The target is a bacterial DUF6933 domain-containing protein.

Target sequence: MILRLSAKLAHKLRVSPPSVLPLDINPFADWSAHLFTADRIQYILFTNTVCLYSAVMYGKGMTNDGAMISRMVSLLGEIMTDDGFRFHFERFVAPSAACVTLSKALNRAVTGSMSELVYQAQGHLVEGQLSPYDTSFRLNTIPMGQLKYASPKEVFGELKPGDKDASNQPSEVKR

Starting minibinder sequence: MEKKFNVDFEIKGETYKFTVTVDLDDVRKNPNTLFTVFKDYLEKNFGVKVDDDDDVDVDFEEV

Predicted starting complex, target first:
């Protein structure tokens, strides 16, 4: 798994990712994390780098990258199970977490998309008085212009492991 | 509608703090409008150029 850290989150975890790694071939294995504040409370946004599927948790006490990663994986397991993606979690996400490599943020387009998600999350957490857990589902069901008005949940449900070449895999195998 | 944000923009190991007003009608119509407004404010008022490969971190909250 590649986990991309914003600079403030990397400082909080006392780590210094050395470079920007290229996008993982397995899109289930590439996640971006961003530290943010809403009404004086610290949170962490985790976002799938390709499709913007997201999870929000409290940031308080997260000063160790290993502990944060363990919590992130557990949280994704719960959210994905509730969204009907338990198979995808167990097969593609959880196994990729056996080896996590830290990276810098991919590019400005992802950073910009995460800023929009942070703004929506702040509204749900403060004005909506939702938990971080419930906020995660709100982020994942909203049609986003960045996704051609699909929701992150819809795009994540269509996501395929491994090959970006679109696959014209014939249903019939020739031998 | 216009709203004010306190912004903490970190780039190239330096932190820039500012307050900026954003038209939320523009945010709703265009993807990444918040980040674009914060970046443009930084470049204009602090003389910092933000390149695509720069490691940036933006923290913000409505005033």
């Amino acid at each position: 798994m590649i986990l991309r850290l914003s600079a403030k989150l990397a400082h909080k975890l006392r780590v210094s990712p050395p470079s920007v790694l290229p996008l993982d071939i397995n899109p289930f294995a590439d996640w971006s994390a961003h530290l943010f504040t809403a009404d004086r409370i610290q949170y962490i946004l985790f976002t799938n780098t390709v499709c913007l599927y997201s999870a929000v948790m409290y940031g308080k006490g997260m000063t160790n990258d290993g502990a944060m990663i363990s919590r992130m994986v557990s949280l994704l397991g719960e959210i994905m199970t509730d969204d009907g993606f338990r198979f995808h979690f167990e097969r593609f996400v959880a196994p990729s977490a056996a080896c996590v490599t830290l990276s810098k943020a991919l590019n400005r387009a992802v950073t910009g998309s995460m800023s929009e998600l942070v703004y929506q999350a702040q509204g749900h957490l403060v004005e909506g008085q939702l938990s971080p857990y419930d906020t995660s589902f709100r982020l994942n069901t909203i049609p986003m212009g960045q996704l051609k008005y699909a929701s992150p949940k819809e795009v994540f449900g269509e996501l395929k492991p491994g090959d970006k070449d679109a696959s014209n895999q014939p249903s019939e195998v020739k031998r | 509608m216009e709203k004010k944000f306190n912004v903490d923009f970190e780039i190239k190991g330096e932190t820039y703090k500012f307050t900026v007003t954003v038209d939320l009608d523009d945010v709703r119509k265009n993807p990444n409008t918040l980040f674009t407004v914060f970046k443009d404010y930084l470049e204009k008022n602090f003389g910092v150029k933000v390149d695509d490969d720069d490691d940036v971190d933006v923290d913000f909250e409505e005033v």

All structures here are models, and every effect on binding is a computed estimate that has not been tested by experiment.

## Trial 1: Pro31

Is the binder predicted to bind the target better with P31N? Yes, better. Pro31, in a binder loop, rests against the target's Gly145 and Gln146, whereas asparagine finds no lasting partner. Nearby, binder Thr33 trades its backbone hydrogen bond to target Glu116 for packing against Gly112 and Glu116, and binder Phe35 gains a backbone hydrogen bond to target Ser115. Some packing is lost, but removing the rigid proline may let the loop settle better. This design becomes the template, the best so far and the base for the next edit.

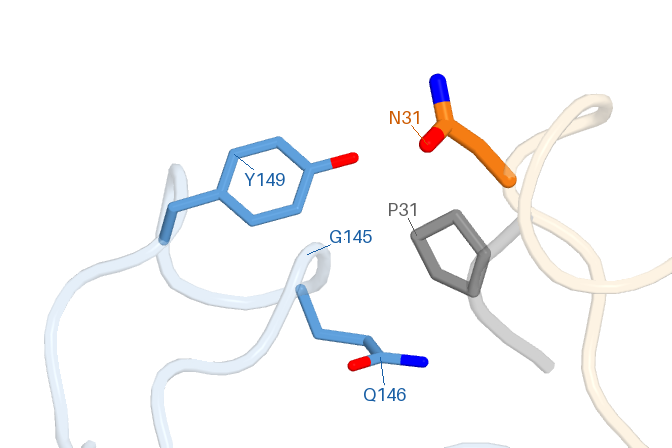
P31N near target Gly145, Gln146 and Tyr149, with the old side chain gray, the new one orange and target residues blue. Here and below, any dashes link polar atoms that lie close in one sampled model; the text goes by what most predictions agree on, which may be fewer bonds.

## Trial 2: Val56

Is the predicted effect of V56P on affinity positive, negative, or null? Positive. This binder loop position hardly meets the target: valine grazes Ala7, and proline grazes Thr111. Elsewhere, target Lys8 exchanges a salt bridge with binder Asp59 for one with binder Asp8, and binder Asn31 hydrogen-bonds to target Tyr149. Proline restricts the backbone, so it may steady the approach to the binder's third strand. The edit joins the template.

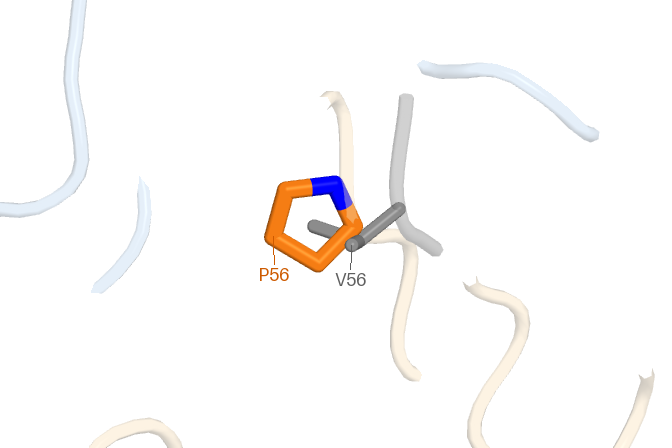
V56P, with no target residue near enough to be drawn.

## Trial 3: Lys39

What does K39I do to the computed affinity? Affinity increases greatly. Lys39, on the binder's second helix, holds a positive charge close to the target's positive Arg108. Isoleucine only brushes that arginine, so the gain probably comes from ending the repulsion. Binder Val50 now also lies against Arg108, binder Glu10 forms a salt bridge with target Lys8, and binder Asp59 hydrogen-bonds to the backbone of target Thr37. The template now carries P31N, V56P and K39I.

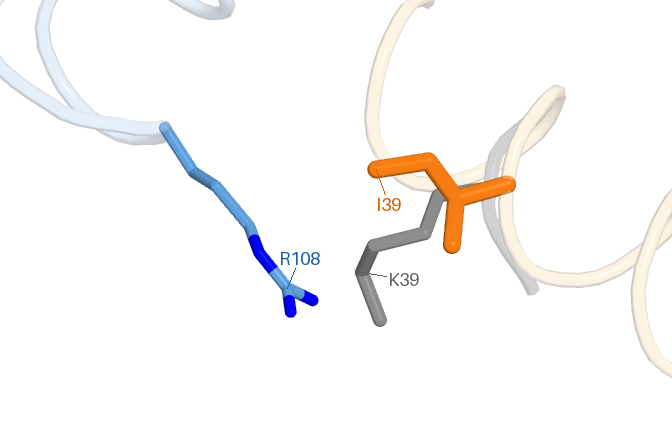
K39I beside target Arg108.

## Trial 4: Asp8

Does the model give tighter or looser binding after D8S? Much looser. Asp8, on the binder's first strand, forms a salt bridge with the target's Lys8, which the small, neutral serine scarcely reaches. Binder Glu10 also loses its salt bridge to that lysine and its hydrogen bond to target His11. The two acids seem to work together against this basic patch, and the template keeps Asp8.

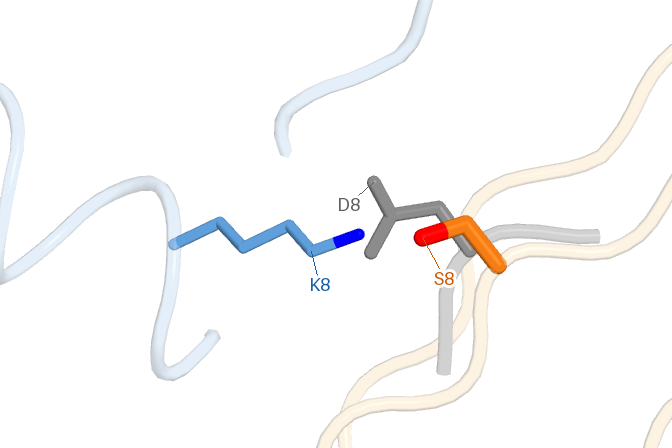
D8S beside target Lys8.

## Trial 5: Asp57

Is the binder expected to bind better with D57H? No, far worse. Asp57, on the binder's third strand, hydrogen-bonds to the target's Ser6 and to the backbone of Ala7 and Lys8, where a helix begins. A small carboxylate suits the exposed backbone NH groups at a helix start, and a bulkier, mostly neutral histidine is probably a poor substitute. The variant cannot be placed reliably on the target, so its contacts are unknown. The edit is dropped.

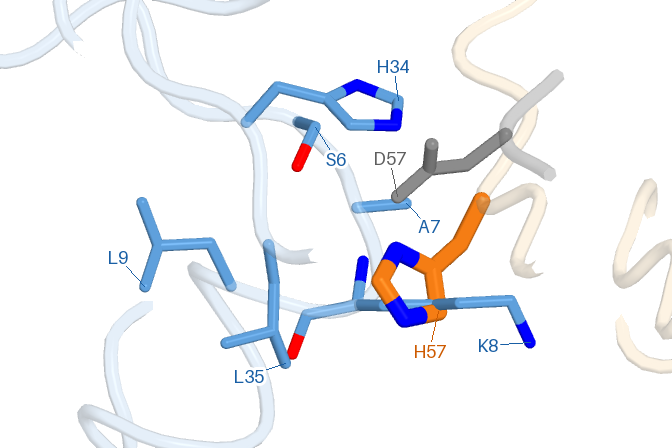
D57H laid onto the template's pose, among target Ser6, Ala7, Lys8, Leu9, His34 and Leu35.

## Trial 6: Val58

Is the modelled effect of V58E on affinity positive, negative, or null? Negative. Val58, on the binder's third strand, makes a backbone hydrogen bond with the target's His34. Glutamate keeps it and adds a hydrogen bond to target Ser115, while binder Asp51 loses its backbone bond to target Arg108. The new bond may not repay the cost of bringing a charge into the interface and giving up a strand-favoring valine. Val58 stays.

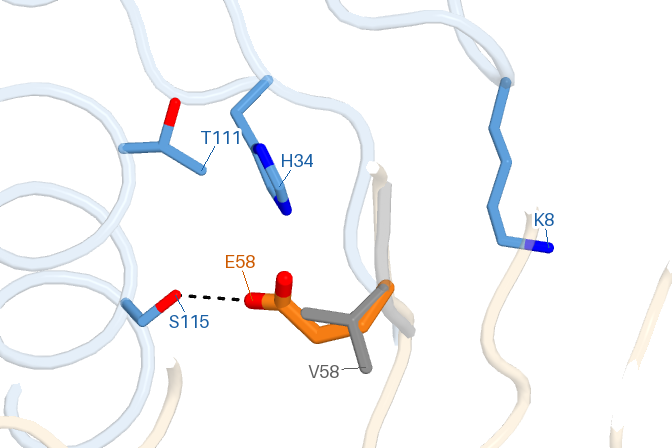
V58E with target Lys8, His34, Thr111 and Ser115.

## Trial 7: Thr33

How does T33I affect the predicted affinity? Affinity decreases. Thr33, in the loop just before the binder's second helix, sits against the target's Gly112 and Glu116, while isoleucine only skims Glu116. Binder Phe35 loses its backbone bond to target Ser115, and binder Asp59 its bonds to target Thr37, despite new contacts between binder Asn31 and target Gly145. Threonine often caps the start of a helix, a job isoleucine cannot do, which may explain the loss. The template is unchanged.

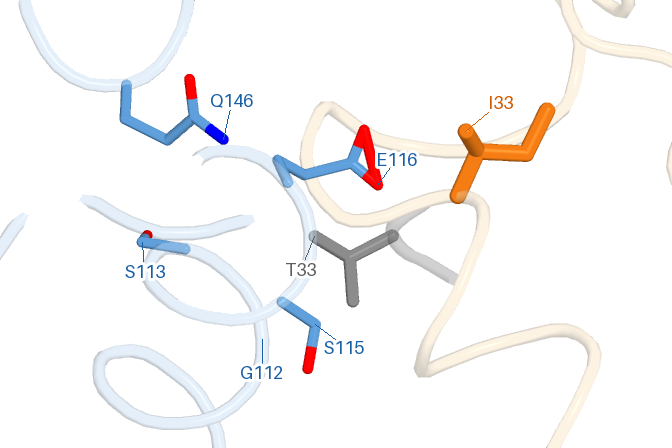
T33I with target Gly112, Ser113, Ser115, Glu116 and Gln146.

## Trial 8: Asp57

Is binding predicted to be tighter or looser after D57N? Much looser. Asparagine is nearly the same shape as the binder's aspartate and keeps the hydrogen bond to the backbone of target Lys8, but it loses those to Ser6 and the Ala7 backbone. Binder Asp8 and Glu10 also lose their salt bridges to Lys8, which pairs with binder Asp59 instead. Taken with the histidine result, this suggests that the site needs the carboxylate itself. Asp57 is retained.

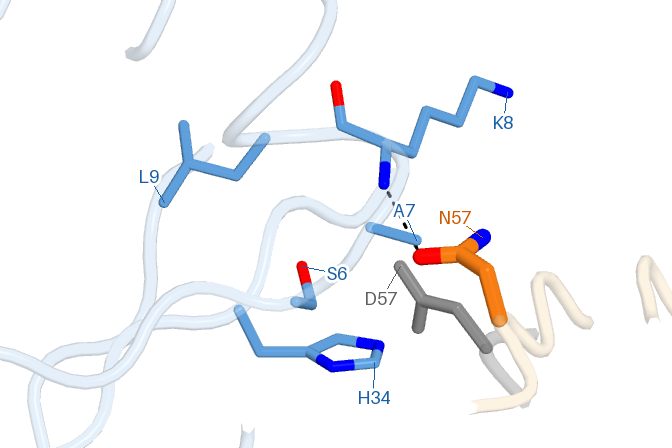
D57N with target Ser6, Ala7, Lys8, Leu9 and His34.

## Trial 9: Phe60

Does the modelled binder bind better with F60S? No, far worse. Phe60, on the binder's third strand, lays its ring against Ser115, Val118 and Tyr119 of a target helix. Serine preserves the backbone hydrogen bond to target Gln122 but none of that packing. It likely leaves a largely nonpolar surface uncovered, and the edit is discarded.

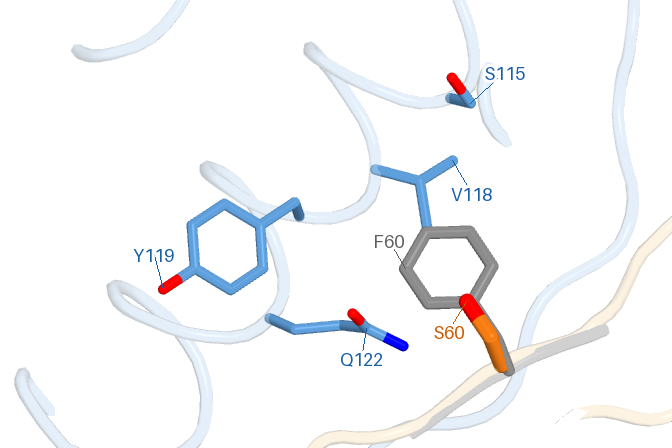
F60S facing target Ser115, Val118, Tyr119 and Gln122.

## Trial 10: Glu62

Is the computed effect of E62Y on affinity positive, negative, or null? Null. Glu62, near the binder's C-terminus, is only just in reach of the target's Tyr119. Tyrosine leans on target Tyr119 and Glu127 and hydrogen-bonds to the latter. However, binder Asp51 loses its backbone bond to target Arg108, and binder Glu61 its contact with target Ala38. Gains and losses may cancel, and the template keeps Glu62.

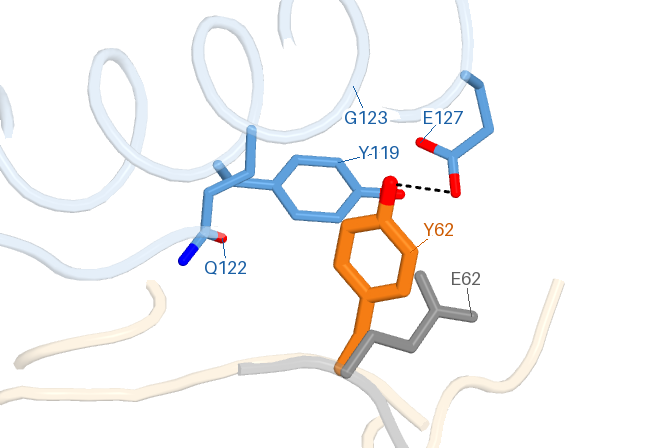
E62Y with target Tyr119, Gln122, Gly123 and Glu127.

## Trial 11: Asp55

What effect is D55H expected to have on affinity? Affinity decreases sharply. Asp55, in a binder loop, lies against the target's Lys104. Histidine instead meets target Val20 and hydrogen-bonds to the backbone of Ala105. Losing a negative charge beside a lysine may be the cost, though no salt bridge is modelled there and the contacts do not fully explain so large a drop. The edit is not kept.

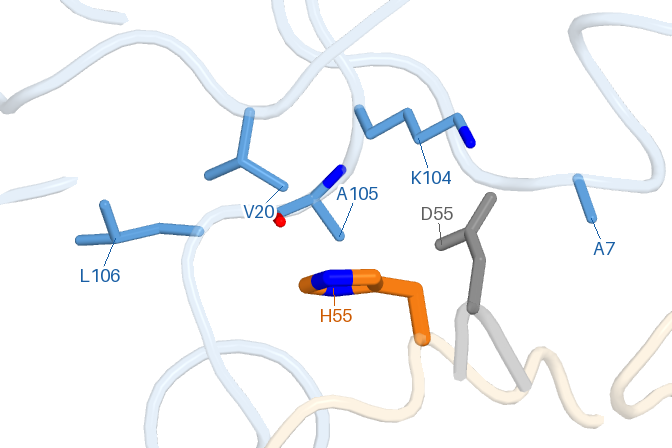
D55H with target Ala7, Val20, Lys104, Ala105 and Leu106.

## Trial 12: Lys3

Does the prediction show tighter or looser binding after K3R? Neither, really. At this position on the binder's first strand, lysine and arginine both make only glancing contact with the target's Tyr119. Binder Glu62 gains a hydrogen bond to that tyrosine, and binder Glu10 loses its packing against target Lys8. A swap that preserves charge at the rim apparently matters little, so Lys3 remains.

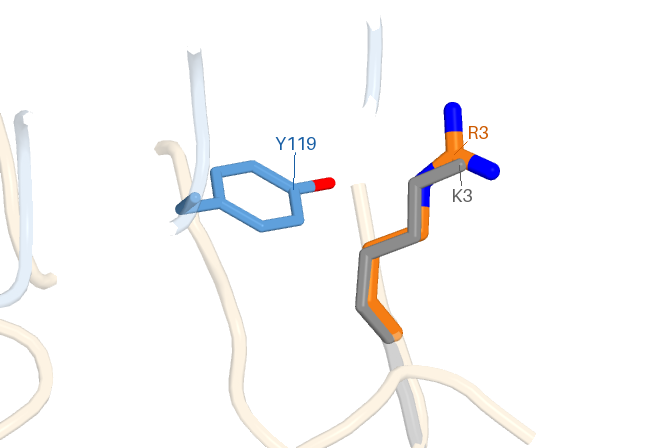
K3R near target Tyr119.

## Trial 13: Phe60

Is the binder predicted to bind better with F60L? No, far worse. The binder's leucine still reaches target Tyr119 and keeps the backbone bond to Gln122, but it no longer covers Ser115 or Val118. Binder Glu10 also loses its polar links to target Lys8 and His11. Hydrophobicity alone seems insufficient here, since the smaller side chain cannot span the surface as the flat ring does. Phe60 stays in the template.

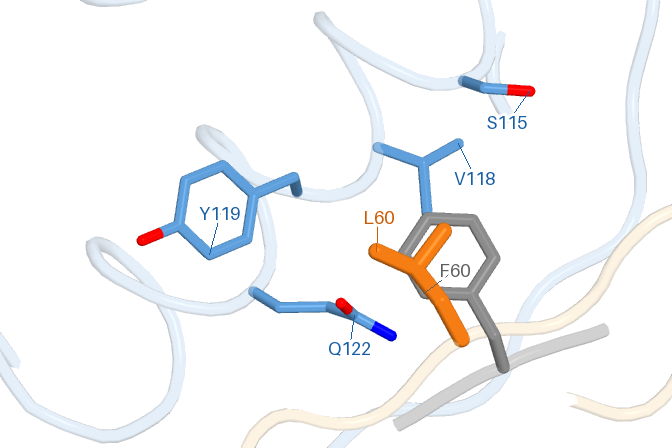
F60L facing target Ser115, Val118, Tyr119 and Gln122.

## Trial 14: Leu24

Is the expected effect of L24Y on affinity positive, negative, or null? Null. Leu24, on the binder's first helix, nestles against the target's Tyr119. Tyrosine keeps that contact and extends to target Glu116, forming a hydrogen bond with it. Such a bond may gain little over those both groups already make with water. The template keeps leucine.

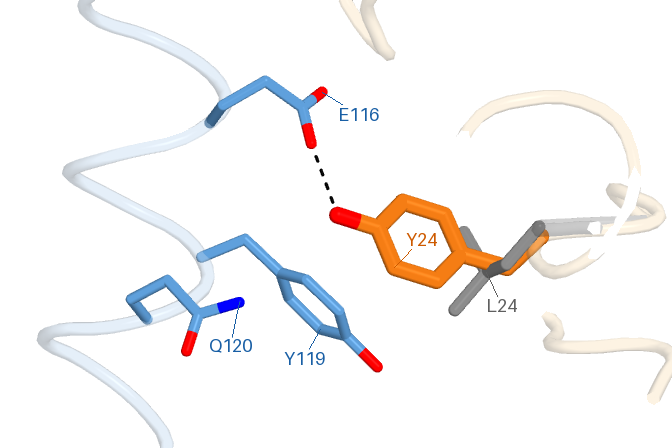
L24Y with target Glu116, Tyr119 and Gln120.

## Trial 15: Asp52

How does D52Y change the modelled affinity? It has no discernible effect. Asp52, in a binder loop, forms a salt bridge with the target's Arg108. Tyrosine instead spreads over target Ala105, Asn107, Arg108 and Thr111, hydrogen-bonding to Thr111 and the Asn107 backbone. Meanwhile, binder Val50 loses its packing with Arg108, and binder Asp51 its backbone bond to it. The broader contact seems only to replace what is lost, and the edit is left out.

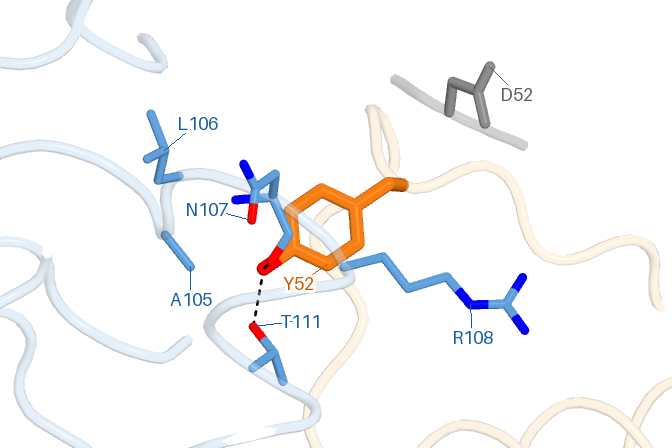
D52Y with target Ala105, Leu106, Asn107, Arg108 and Thr111.

## Trial 16: Phe60

Is tighter or looser binding predicted after F60Y? Much looser. The binder's tyrosine still contacts target Val118 and Tyr119, keeps the backbone bond to Gln122, and adds hydrogen bonds to the backbone of Ser115 and Tyr119. Its packing against Ser115 is gone, though, and the extra hydroxyl may crowd a snug, nonpolar site. Together with serine and leucine, this points to a close fit for phenylalanine, which is retained.

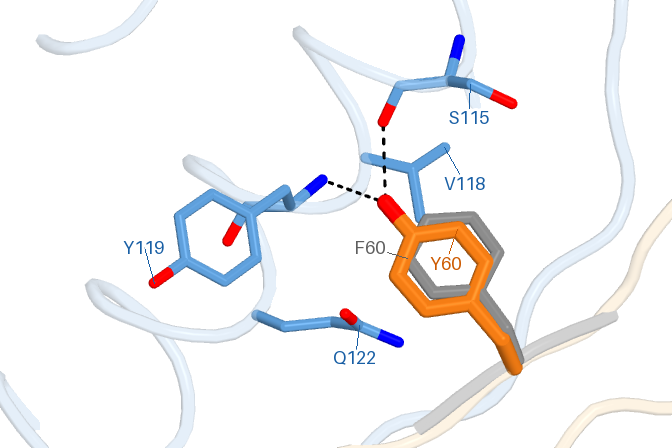
F60Y facing target Ser115, Val118, Tyr119 and Gln122.

## Trial 17: Ile39

Does the binder bind better in the model with I39Y? No, far worse. Where the binder's isoleucine only brushes target Arg108, tyrosine presses against it and forms a hydrogen bond. Farther off, binder Glu10 loses its salt bridge to target Lys8, and binder Asp59 its hydrogen bonds to target Thr37. The large ring may nudge the binder out of position, so this site appears to suit a side chain that is both uncharged and compact. Ile39 stays.

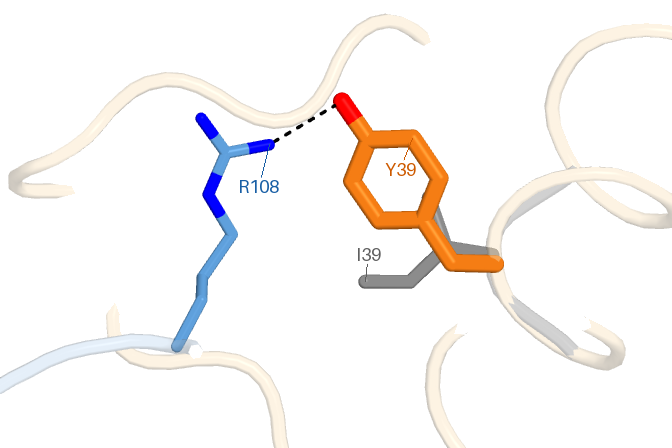
I39Y beside target Arg108.

## What the target wants from a binder

The best design overall carries P31N, K39I and V56P. It is predicted to bind far better than the starting design, and its interface is modelled with confidence.

Final sequence: MEKKFNVDFEIKGETYKFTVTVDLDDVRKNNNTLFTVFIDYLEKNFGVKVDDDDDPDVDFEEV

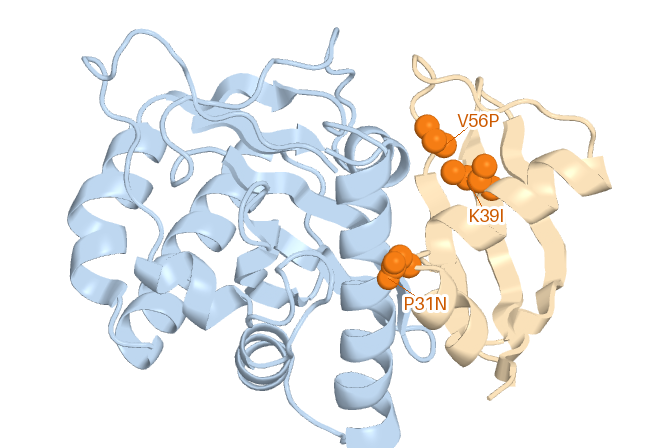
The whole final complex, with the target pale blue, the binder pale orange and the side chains that differ from the start as orange spheres.

The predictions favor a binder whose third strand carries two closely fitted side chains. Asp57 places a carboxylate at the helix start formed by target Ser6, Ala7 and Lys8, and Phe60 places a plain aromatic ring against target Ser115, Val118 and Tyr119. Even near relatives are poor substitutes for either. Between them, valine is preferred to glutamate at position 58, whose backbone bonds to target His34.

The models also favor acids near the target's lysines, with binder Asp8 and Glu10 at Lys8 and binder Asp55 at Lys104. Opposite target Arg108, binder position 39 does best with a compact, neutral isoleucine, avoiding both positive charge and a bulky ring. In the binder's loops, Asn31, Thr33 and Pro56 are preferred, probably in part for their influence on the backbone.

Extra contacts alone are not a reason to keep an edit. Tyrosines at binder positions 24, 52 and 62 touch more of the target with no predicted gain, and new hydrogen bonds at positions 39, 55, 58 and 60 accompany weaker predicted binding.